Designing a minibinder for a bacterial MbtH domain protein

This site on a bacterial MbtH domain protein asks a binder to handle several kinds of chemistry at once: exposed backbone that can form hydrogen bonds, aromatic and aliphatic side chains, and charges of both signs.

Target sequence: MNELVQRLSEGEHPVEASLRPEKTATALKESIDRGYVHIKFTDTRGGTDLGVRLDREASNFNEADFEHQTGKVQLVGNLTLNYVKVRCIADIDLATLEGKGYLEPVEA

Starting 78-residue minibinder: LEELVKALRQMDDVQNFVIELERYIVNFAIYKDEKGYIIDVTVYAKDKKGKKVGELEIPAKSKDEVIRVVLEILKALQ

Here is the predicted structure of the unmutated complex.
């Protein structure tokens, strides 16, 4: 299994929502509404910016207040990283747009 | 490089590649939206303590165009 995938699958890692053009809760909400989010793992050399297909039914938005930029979200989604199918699980604080996350390899 | 091309032709879901070159680390996130394909590229310079030195979002209309763009970027940065 790819070493980066293995590393990010072991334990929890610091993450942030990777947003363009501005890092705001509004921009994150728009990404969530599109069903595609960017999650950056910040503890790798240079960072690892991942595009993630959001699984809305597995994600949790019950404690989110995007308008006031408070609360949190749990984002769950699917992607392939370096030929390995994985799920990404990230808990993001809306005030900072930072949190903790990890990958789970998926059996094909 | 042939594995990369094969993976891009399959495009089952969002494809992410983290590729280490001599001077750069390149992140590709490639996905399909309603208008075609989107290639999100982030470039980190190894010489500058892994500082982000570029980011691009490139639309493409076909898988062949996606492959061509990805290969051109890798050639330019190698």
């Amino acid at each position: 299994m790819n070493e980066l995938v293995q590393r990010l699958s072991e334990g929890e890692h610091p993450v942030e929502a990777s947003l363009r053009p501005e890092k705001t809760a509004t921009a994150l909400k728009e990404s969530i509404d599109r069903g595609y989010v960017h999650i950056k793992f910040t503890d790798t050399r240079g960072g690892t910016d991942l595009g993630v297909r959001l699984d809305r039914e597995a994600s949790n938005f019950n404690e989110a207040d995007f308008e006031h930029q408070t609360g949190k979200v749990q984002l769950v989604g699917n992607l392939t990283l370096n030929y390995v199918k994985v799920r990404c699980i990230a808990d993001i604080d809306l005030a900072t747009l930072e949190g903790k996350g990890y990958l789970e390899p998926v059996e094909a | 490089l042939e594995e990369l091309v094969k993976a891009l032709r399959q495009m089952d879901d969002v494809q992410n590649f983290v590729i280490e070159l001599e001077r750069y680390i390149v992140n590709f996130a490639i996905y399909k939206d309603e208008k075609g394909y989107i290639i999100d590229v982030t470039v980190y310079a190894k010489d500058k303590k892994g500082k982000k030195v570029g980011e691009l979002e490139i639309p493409a209309k076909s898988k062949d165009e996606v492959i061509r763009v990805v290969l051109e970027i890798l050639k330019a940065l190698q």

All structures and effects on binding here are a model's predictions, not measurements. Mutations are always in the binder. Each variant is built on and compared with the reference, the best design so far, and only an improvement replaces it.

1. Loop residue D13 forms a salt bridge with target R53, while V18 in strand 1 touches target L4 and makes a backbone hydrogen bond to target N82. What do D13Q and V18M do?

Result: They are expected to reduce affinity greatly. Q13 trades the salt bridge for hydrogen bonds to target L79 and T80, and M18 keeps the old contacts while adding target T48. The lost charge pair is a plausible cause, though methionine's bulk may contribute.

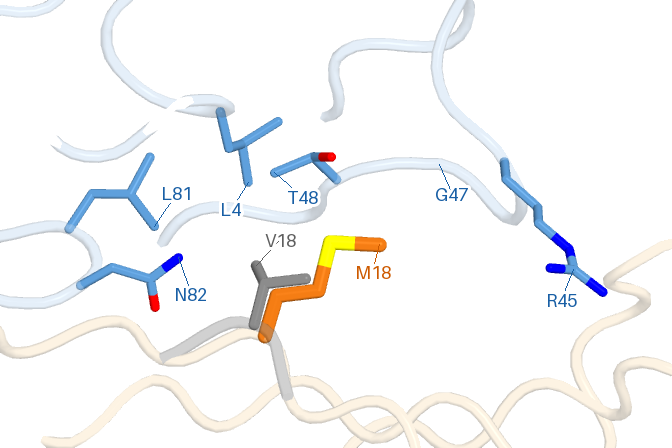
V18M near target L4, T48 and N82, with the old side chain gray, the new one orange and target residues blue. Here and below, any dashes link polar atoms that lie close in one sampled model; the description keeps to bonds found in a majority of the models.

2. In strand 1, Q15 rests on target T80. N16 nestles among target L50, L79 and L81 and hydrogen-bonds to the target backbone at G51, T80 and N82. How do Q15T and N16Y fare?

Result: This is a far poorer predicted binder, which the model cannot place reliably. Tyrosine probably cannot fit where the small amide makes its hydrogen bonds, although Q15T may share the blame.

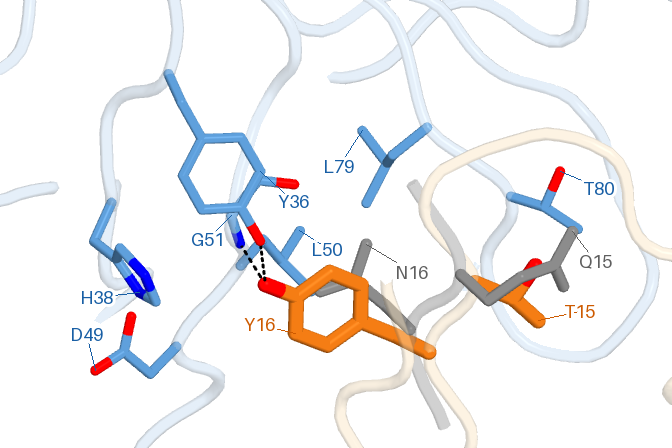
N16Y and Q15T beside target L50, G51, L79 and T80.

3. Binder L4, in helix 1, makes a backbone hydrogen bond to target Y83. What follows from L4I?

Result: Predicted affinity is about the same. I4 only grazes target Y83, which suggests that the original bond contributes little.

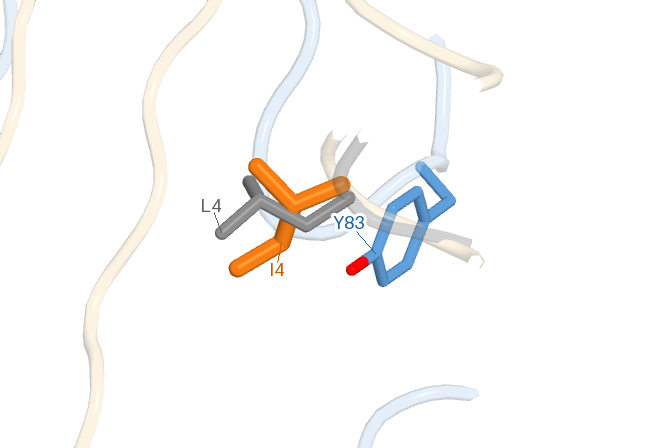
L4I beside target Y83.

4. V18 contacts target L4 and N82. Y44, in strand 3, lies against target G46 and G47 and hydrogen-bonds to the former's backbone. What happens with V18H and Y44R?

Result: The variant is about as likely to bind, by the model. H18 preserves valine's contacts. R44 keeps the hydrogen bond and forms a salt bridge with target D49, but sits near target K40, so attraction and repulsion may cancel.

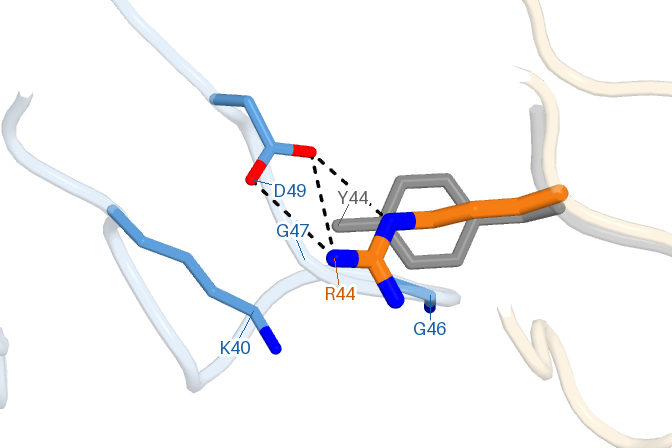
Y44R among target K40, G46, G47 and D49.

5. In strand 2, N27 hydrogen-bonds to the backbone of target D49, and Y31 leans on target Y36. What is the effect of N27E and Y31F?

Result: Expected affinity hardly moves. E27 retains the bond and touches target T48 and D49, while F31 still meets target Y36. Both seem able to fill the old roles here.

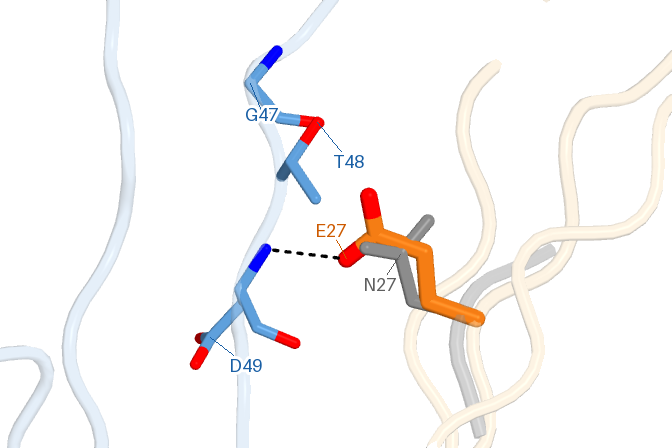
N27E near target G47, T48 and D49.

6. E3, in helix 1, lies against target Y83, and Y44 covers target G46 and G47. How do E3L and Y44H compare?

Result: They give a comparable predicted binder. L3 still touches target Y83, and H44 still hydrogen-bonds to target G46, which may be why little changes.

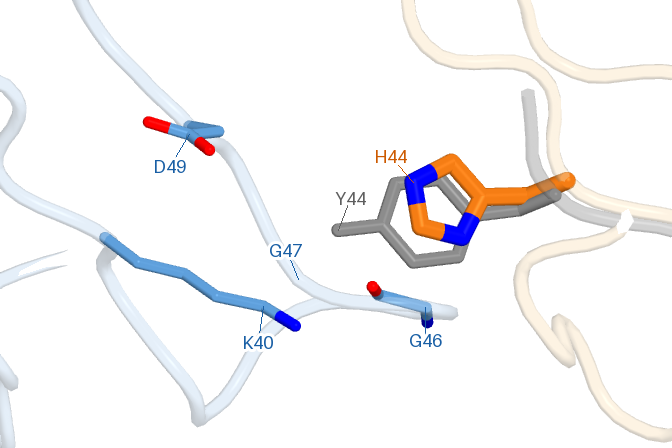
Y44H with target K40, G46, G47 and D49.

7. N16 bonds to the target backbone at G51, T80 and N82, whereas A29 in strand 2 only brushes target Y36, H38 and G51. What about N16M with A29Y?

Result: Binding is far less likely, by the model, and no dependable arrangement of the complex emerges. Methionine lacks the amide's hydrogen-bonding groups, and tyrosine may crowd the interface. Either could be responsible.

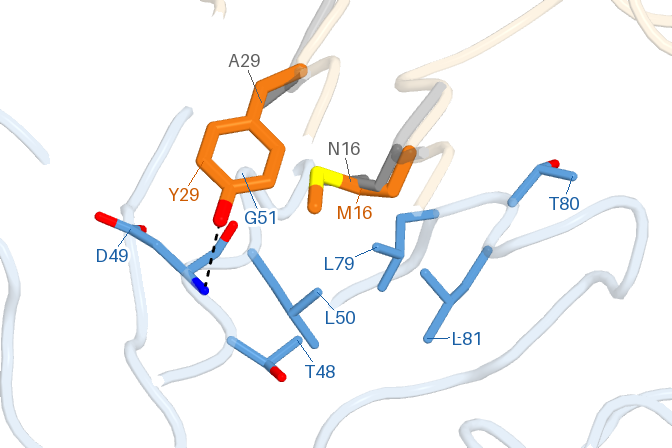
N16M and A29Y near target D49, L50, G51, L79 and T80.

8. T42, in strand 3, makes only glancing contact with target R20 and D49, and loop residue K49 has no steady partner. What do T42V and K49G bring?

Result: They are expected to enhance affinity, and both enter the reference. V42 now rests against target D49, while binder G49 makes no lasting contact. Replacing a hydroxyl with a methyl may improve packing, or glycine may relax the loop.

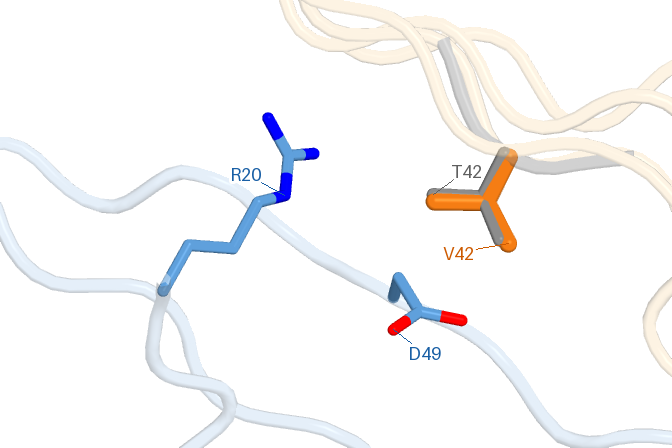
T42V beside target R20 and D49.

9. A7, in helix 1, sits against target Y83. How does A7I fare?

Result: It is a poorer predicted binder. I7 touches the same tyrosine, so the contacts offer no explanation, but a larger, branched side chain may fit less comfortably.

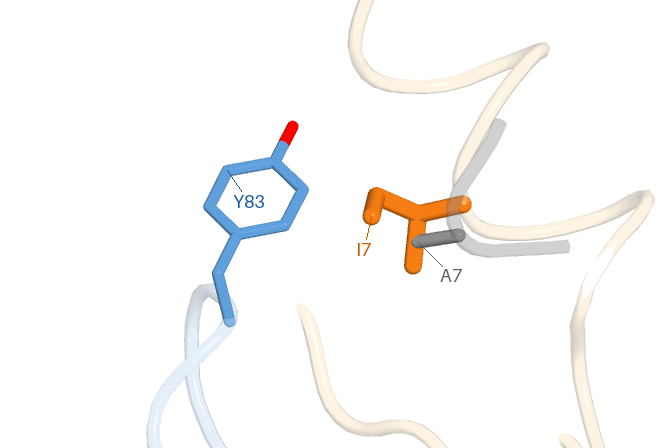
A7I next to target Y83.

10. E3 touches target Y83, and loop residue K46 lies near the likewise positive target R45. What do E3R and K46A do?

Result: The variant is a better predicted binder and becomes the reference. R3 stays on target Y83, A46 makes a backbone hydrogen bond to target R45, and binder Y44 gains contact with target D49. Relief of charge repulsion is a likely reason, though neither mutation is tested alone.

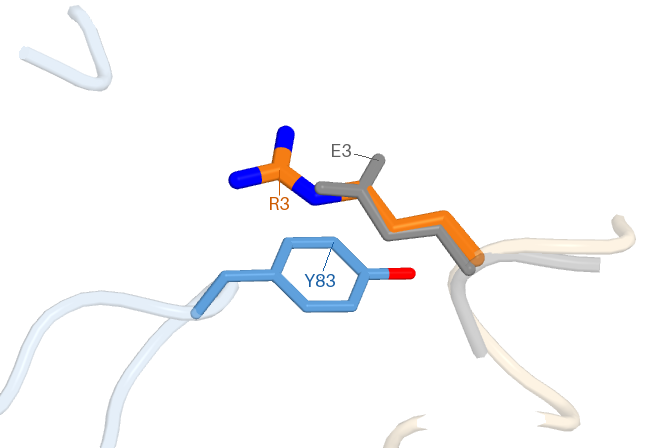
E3R beside target Y83.

11. R3 contacts target Y83, and Y31 contacts target Y36. What comes of R3E with Y31Q?

Result: Predicted affinity is essentially unchanged. Both positions keep their partners, while binder V14 loses its contact with target G51 and its bond to target T80 but gains target L79. Position 31 apparently does not need a ring.

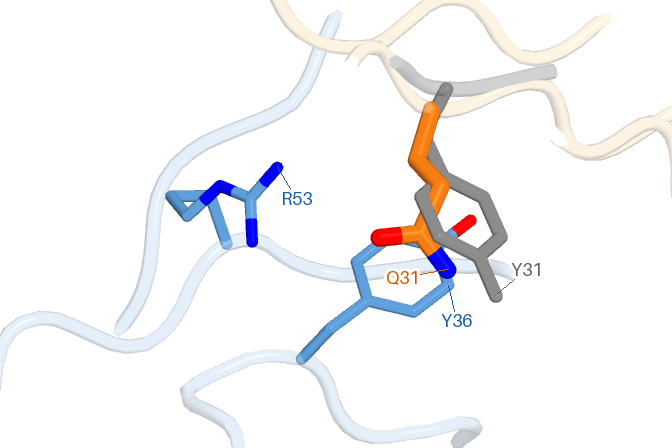
Y31Q near target Y36 and R53.

12. With R3 still on target Y83 and Y31 on target Y36, what if R3E is paired with Y31F?

Result: This pair is expected to reduce affinity. The contacts persist and do not explain why. Each mutation appears earlier in a neutral variant, so their effects may depend on context.

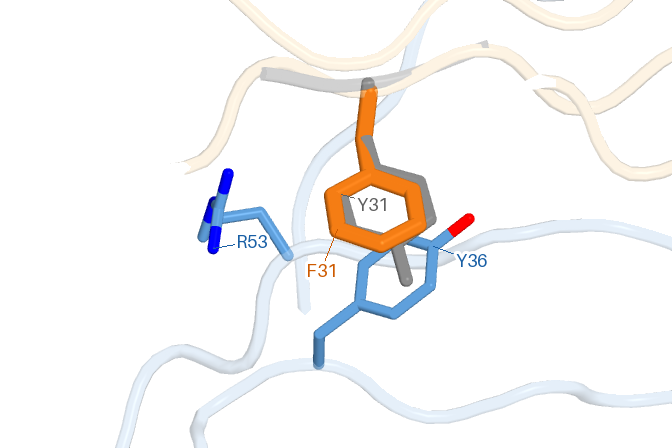
Y31F near target Y36 and R53.

13. R3 offers target Y83 a flexible, charged side chain. What does R3W do?

Result: The variant is far less likely to bind, by the model. W3 still meets target Y83, but binder Y44 loses its packing against target D49. The bulky, rigid ring may shift how the binder sits.

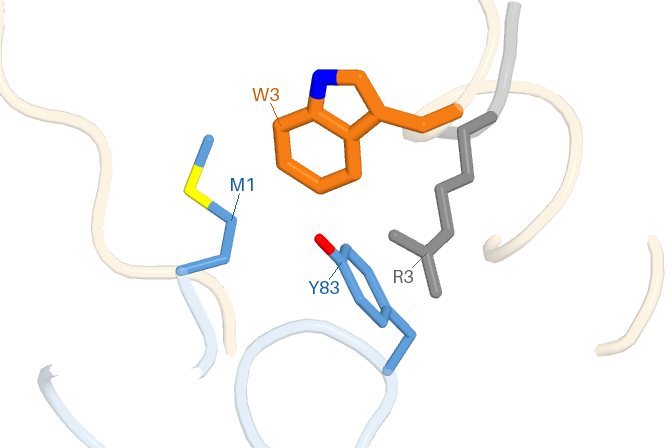
R3W with target M1 and Y83.

14. R3 touches target Y83. V14, in strand 1, contacts target Y36, G51 and R53 and pairs its backbone with target T80. How do R3F and V14Q fare?

Result: They make a poorer predicted binder. F3 keeps its partner, but Q14 moves to target N78 and L79, and binder K32 loses its backbone bond to target R53. The displaced strand residue or the ring at position 3 could account for the decline.

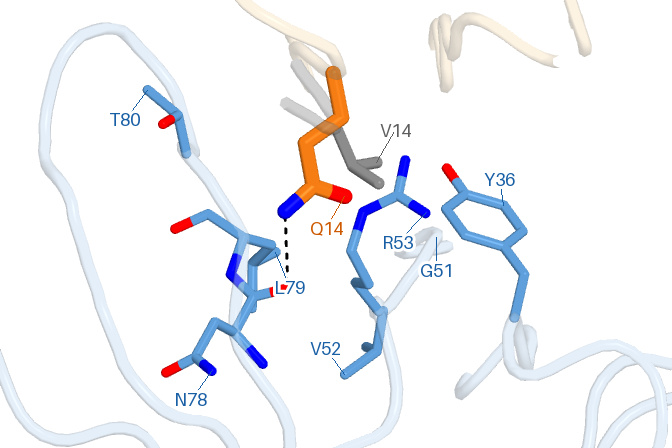
V14Q among target Y36, R53, N78, L79 and T80.

15. V14 lies against target Y36, G51 and R53. D40, in strand 3, forms a salt bridge with target R20 and a hydrogen bond with target H38. What follows from V14A and D40S?

Result: Expected affinity stays about level. A14 touches target L79 and keeps the backbone pairing with target T80. S40 hydrogen-bonds to target R20, which binder E55 now also leans on. These contacts may offset those lost.

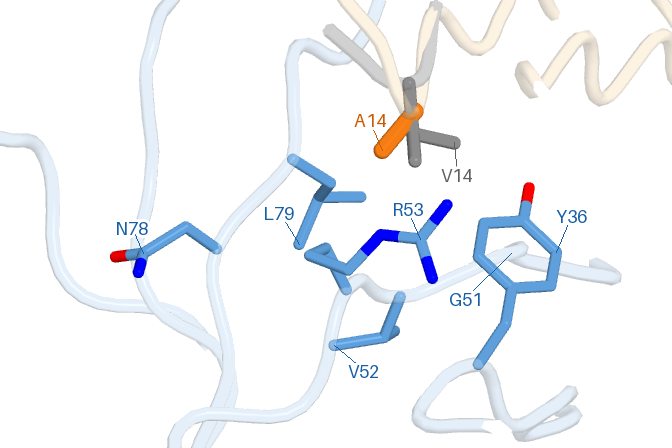
V14A near target Y36, G51, R53 and L79.

16. R3 meets target Y83, and Y44 now hydrogen-bonds to target K40 and D49 while touching target G46. What is the effect of R3Y and Y44P?

Result: A large reduction in affinity is predicted. Y3 stays on target Y83, but P44 retains only target G46. Proline removes the hydrogen bonds and may distort the strand, and the ring at position 3 may add to the cost.

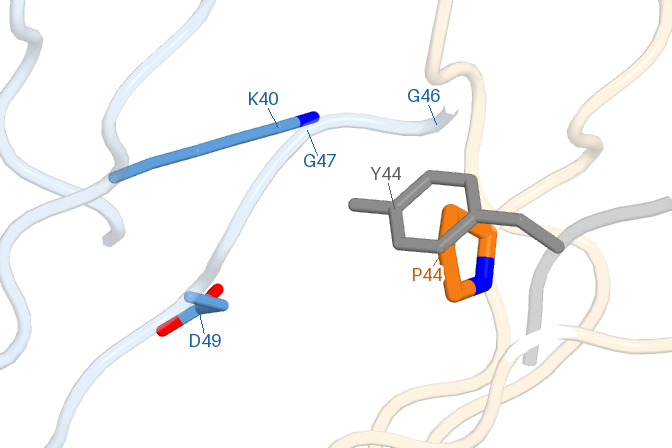
Y44P beside target K40, G46, G47 and D49.

17. R3 rests on target Y83, and A29 skims target Y36 and G51. What happens with R3Y and A29Y?

Result: This is a much poorer predicted binder. Y3 keeps its partner, and Y29 reaches target R20, H38, D49 and G51. However, binder D40 loses its bond to target H38, and binder Y44 its packing on target D49. Either new ring may disturb the existing fit.

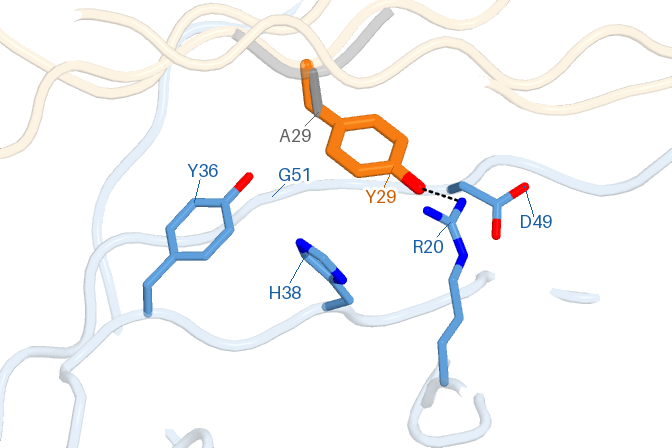
A29Y among target R20, Y36, H38, D49 and G51.

18. Y31 touches target Y36, and E55 in strand 4 forms a salt bridge with target R20. How do Y31F and E55R compare?

Result: Binding is less likely, by the model. F31 adds contacts with target H38 and G51. R55 hydrogen-bonds to target S18 but puts positive charge beside target R20. That repulsion is a plausible cause, although Y31F may contribute.

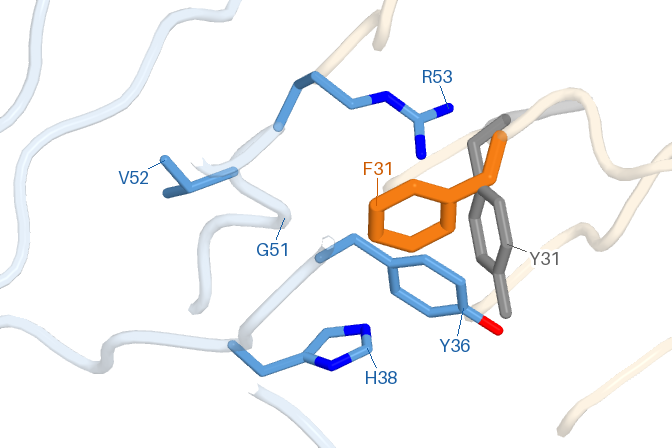
Y31F with target Y36, H38 and G51.

19. Y31 sets its ring against target Y36. What does Y31A do?

Result: It is expected to enhance affinity and joins the reference. A31 still touches target Y36, binder E55 settles against target R20, and binder V14 leaves target G51. Removing the ring may let the surfaces sit together more comfortably.

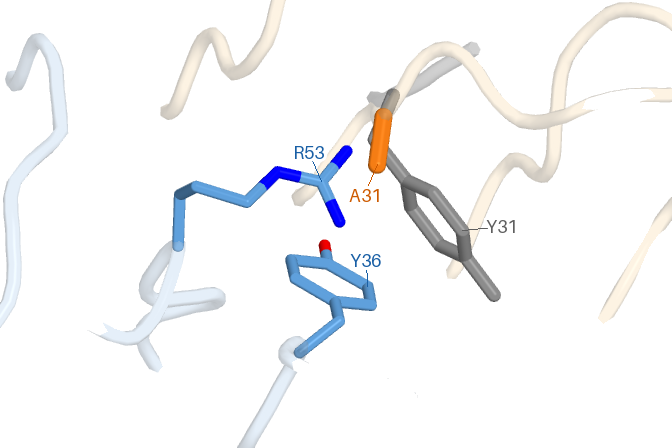
Y31A beside target Y36 and R53.

The best design carries E3R, Y31A, T42V, K46A and K49G. It is a far better predicted binder than the start, with a confidently modelled interface.

Final sequence: LERLVKALRQMDDVQNFVIELERYIVNFAIAKDEKGYIIDVVVYAADKGGKKVGELEIPAKSKDEVIRVVLEILKALQ

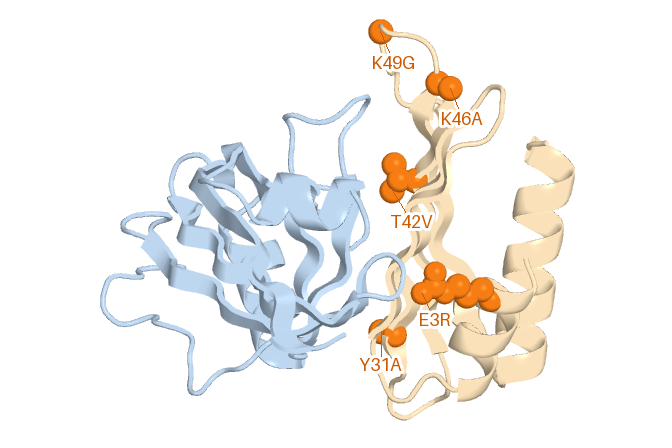
The final complex, with the target pale blue, the binder pale orange and side chains that differ from the start as orange spheres.

The predictions favor a binder whose first strand pairs with the target backbone at T80 and N82, with asparagine at binder position 16 adding side-chain hydrogen bonds. Both variants that replace it lose a reliable pose, though each carries a second mutation. Alanine is favored at binder position 7, facing target Y83, at 31, facing target Y36, and probably at 29. A small nonpolar residue suits binder position 14, valine suits 42, and a hydrogen-bonding side chain suits 44.

Around the target's arginines, the predictions lean toward acidic or neutral partners: binder D13 by target R53, binder E55 by target R20, and an uncharged binder position 46 by target R45. They disfavor tryptophan at binder position 3. On the weaker evidence of paired mutations, they also disfavor other rings there, proline at 44, and added bulk that gains new contacts at the expense of existing ones.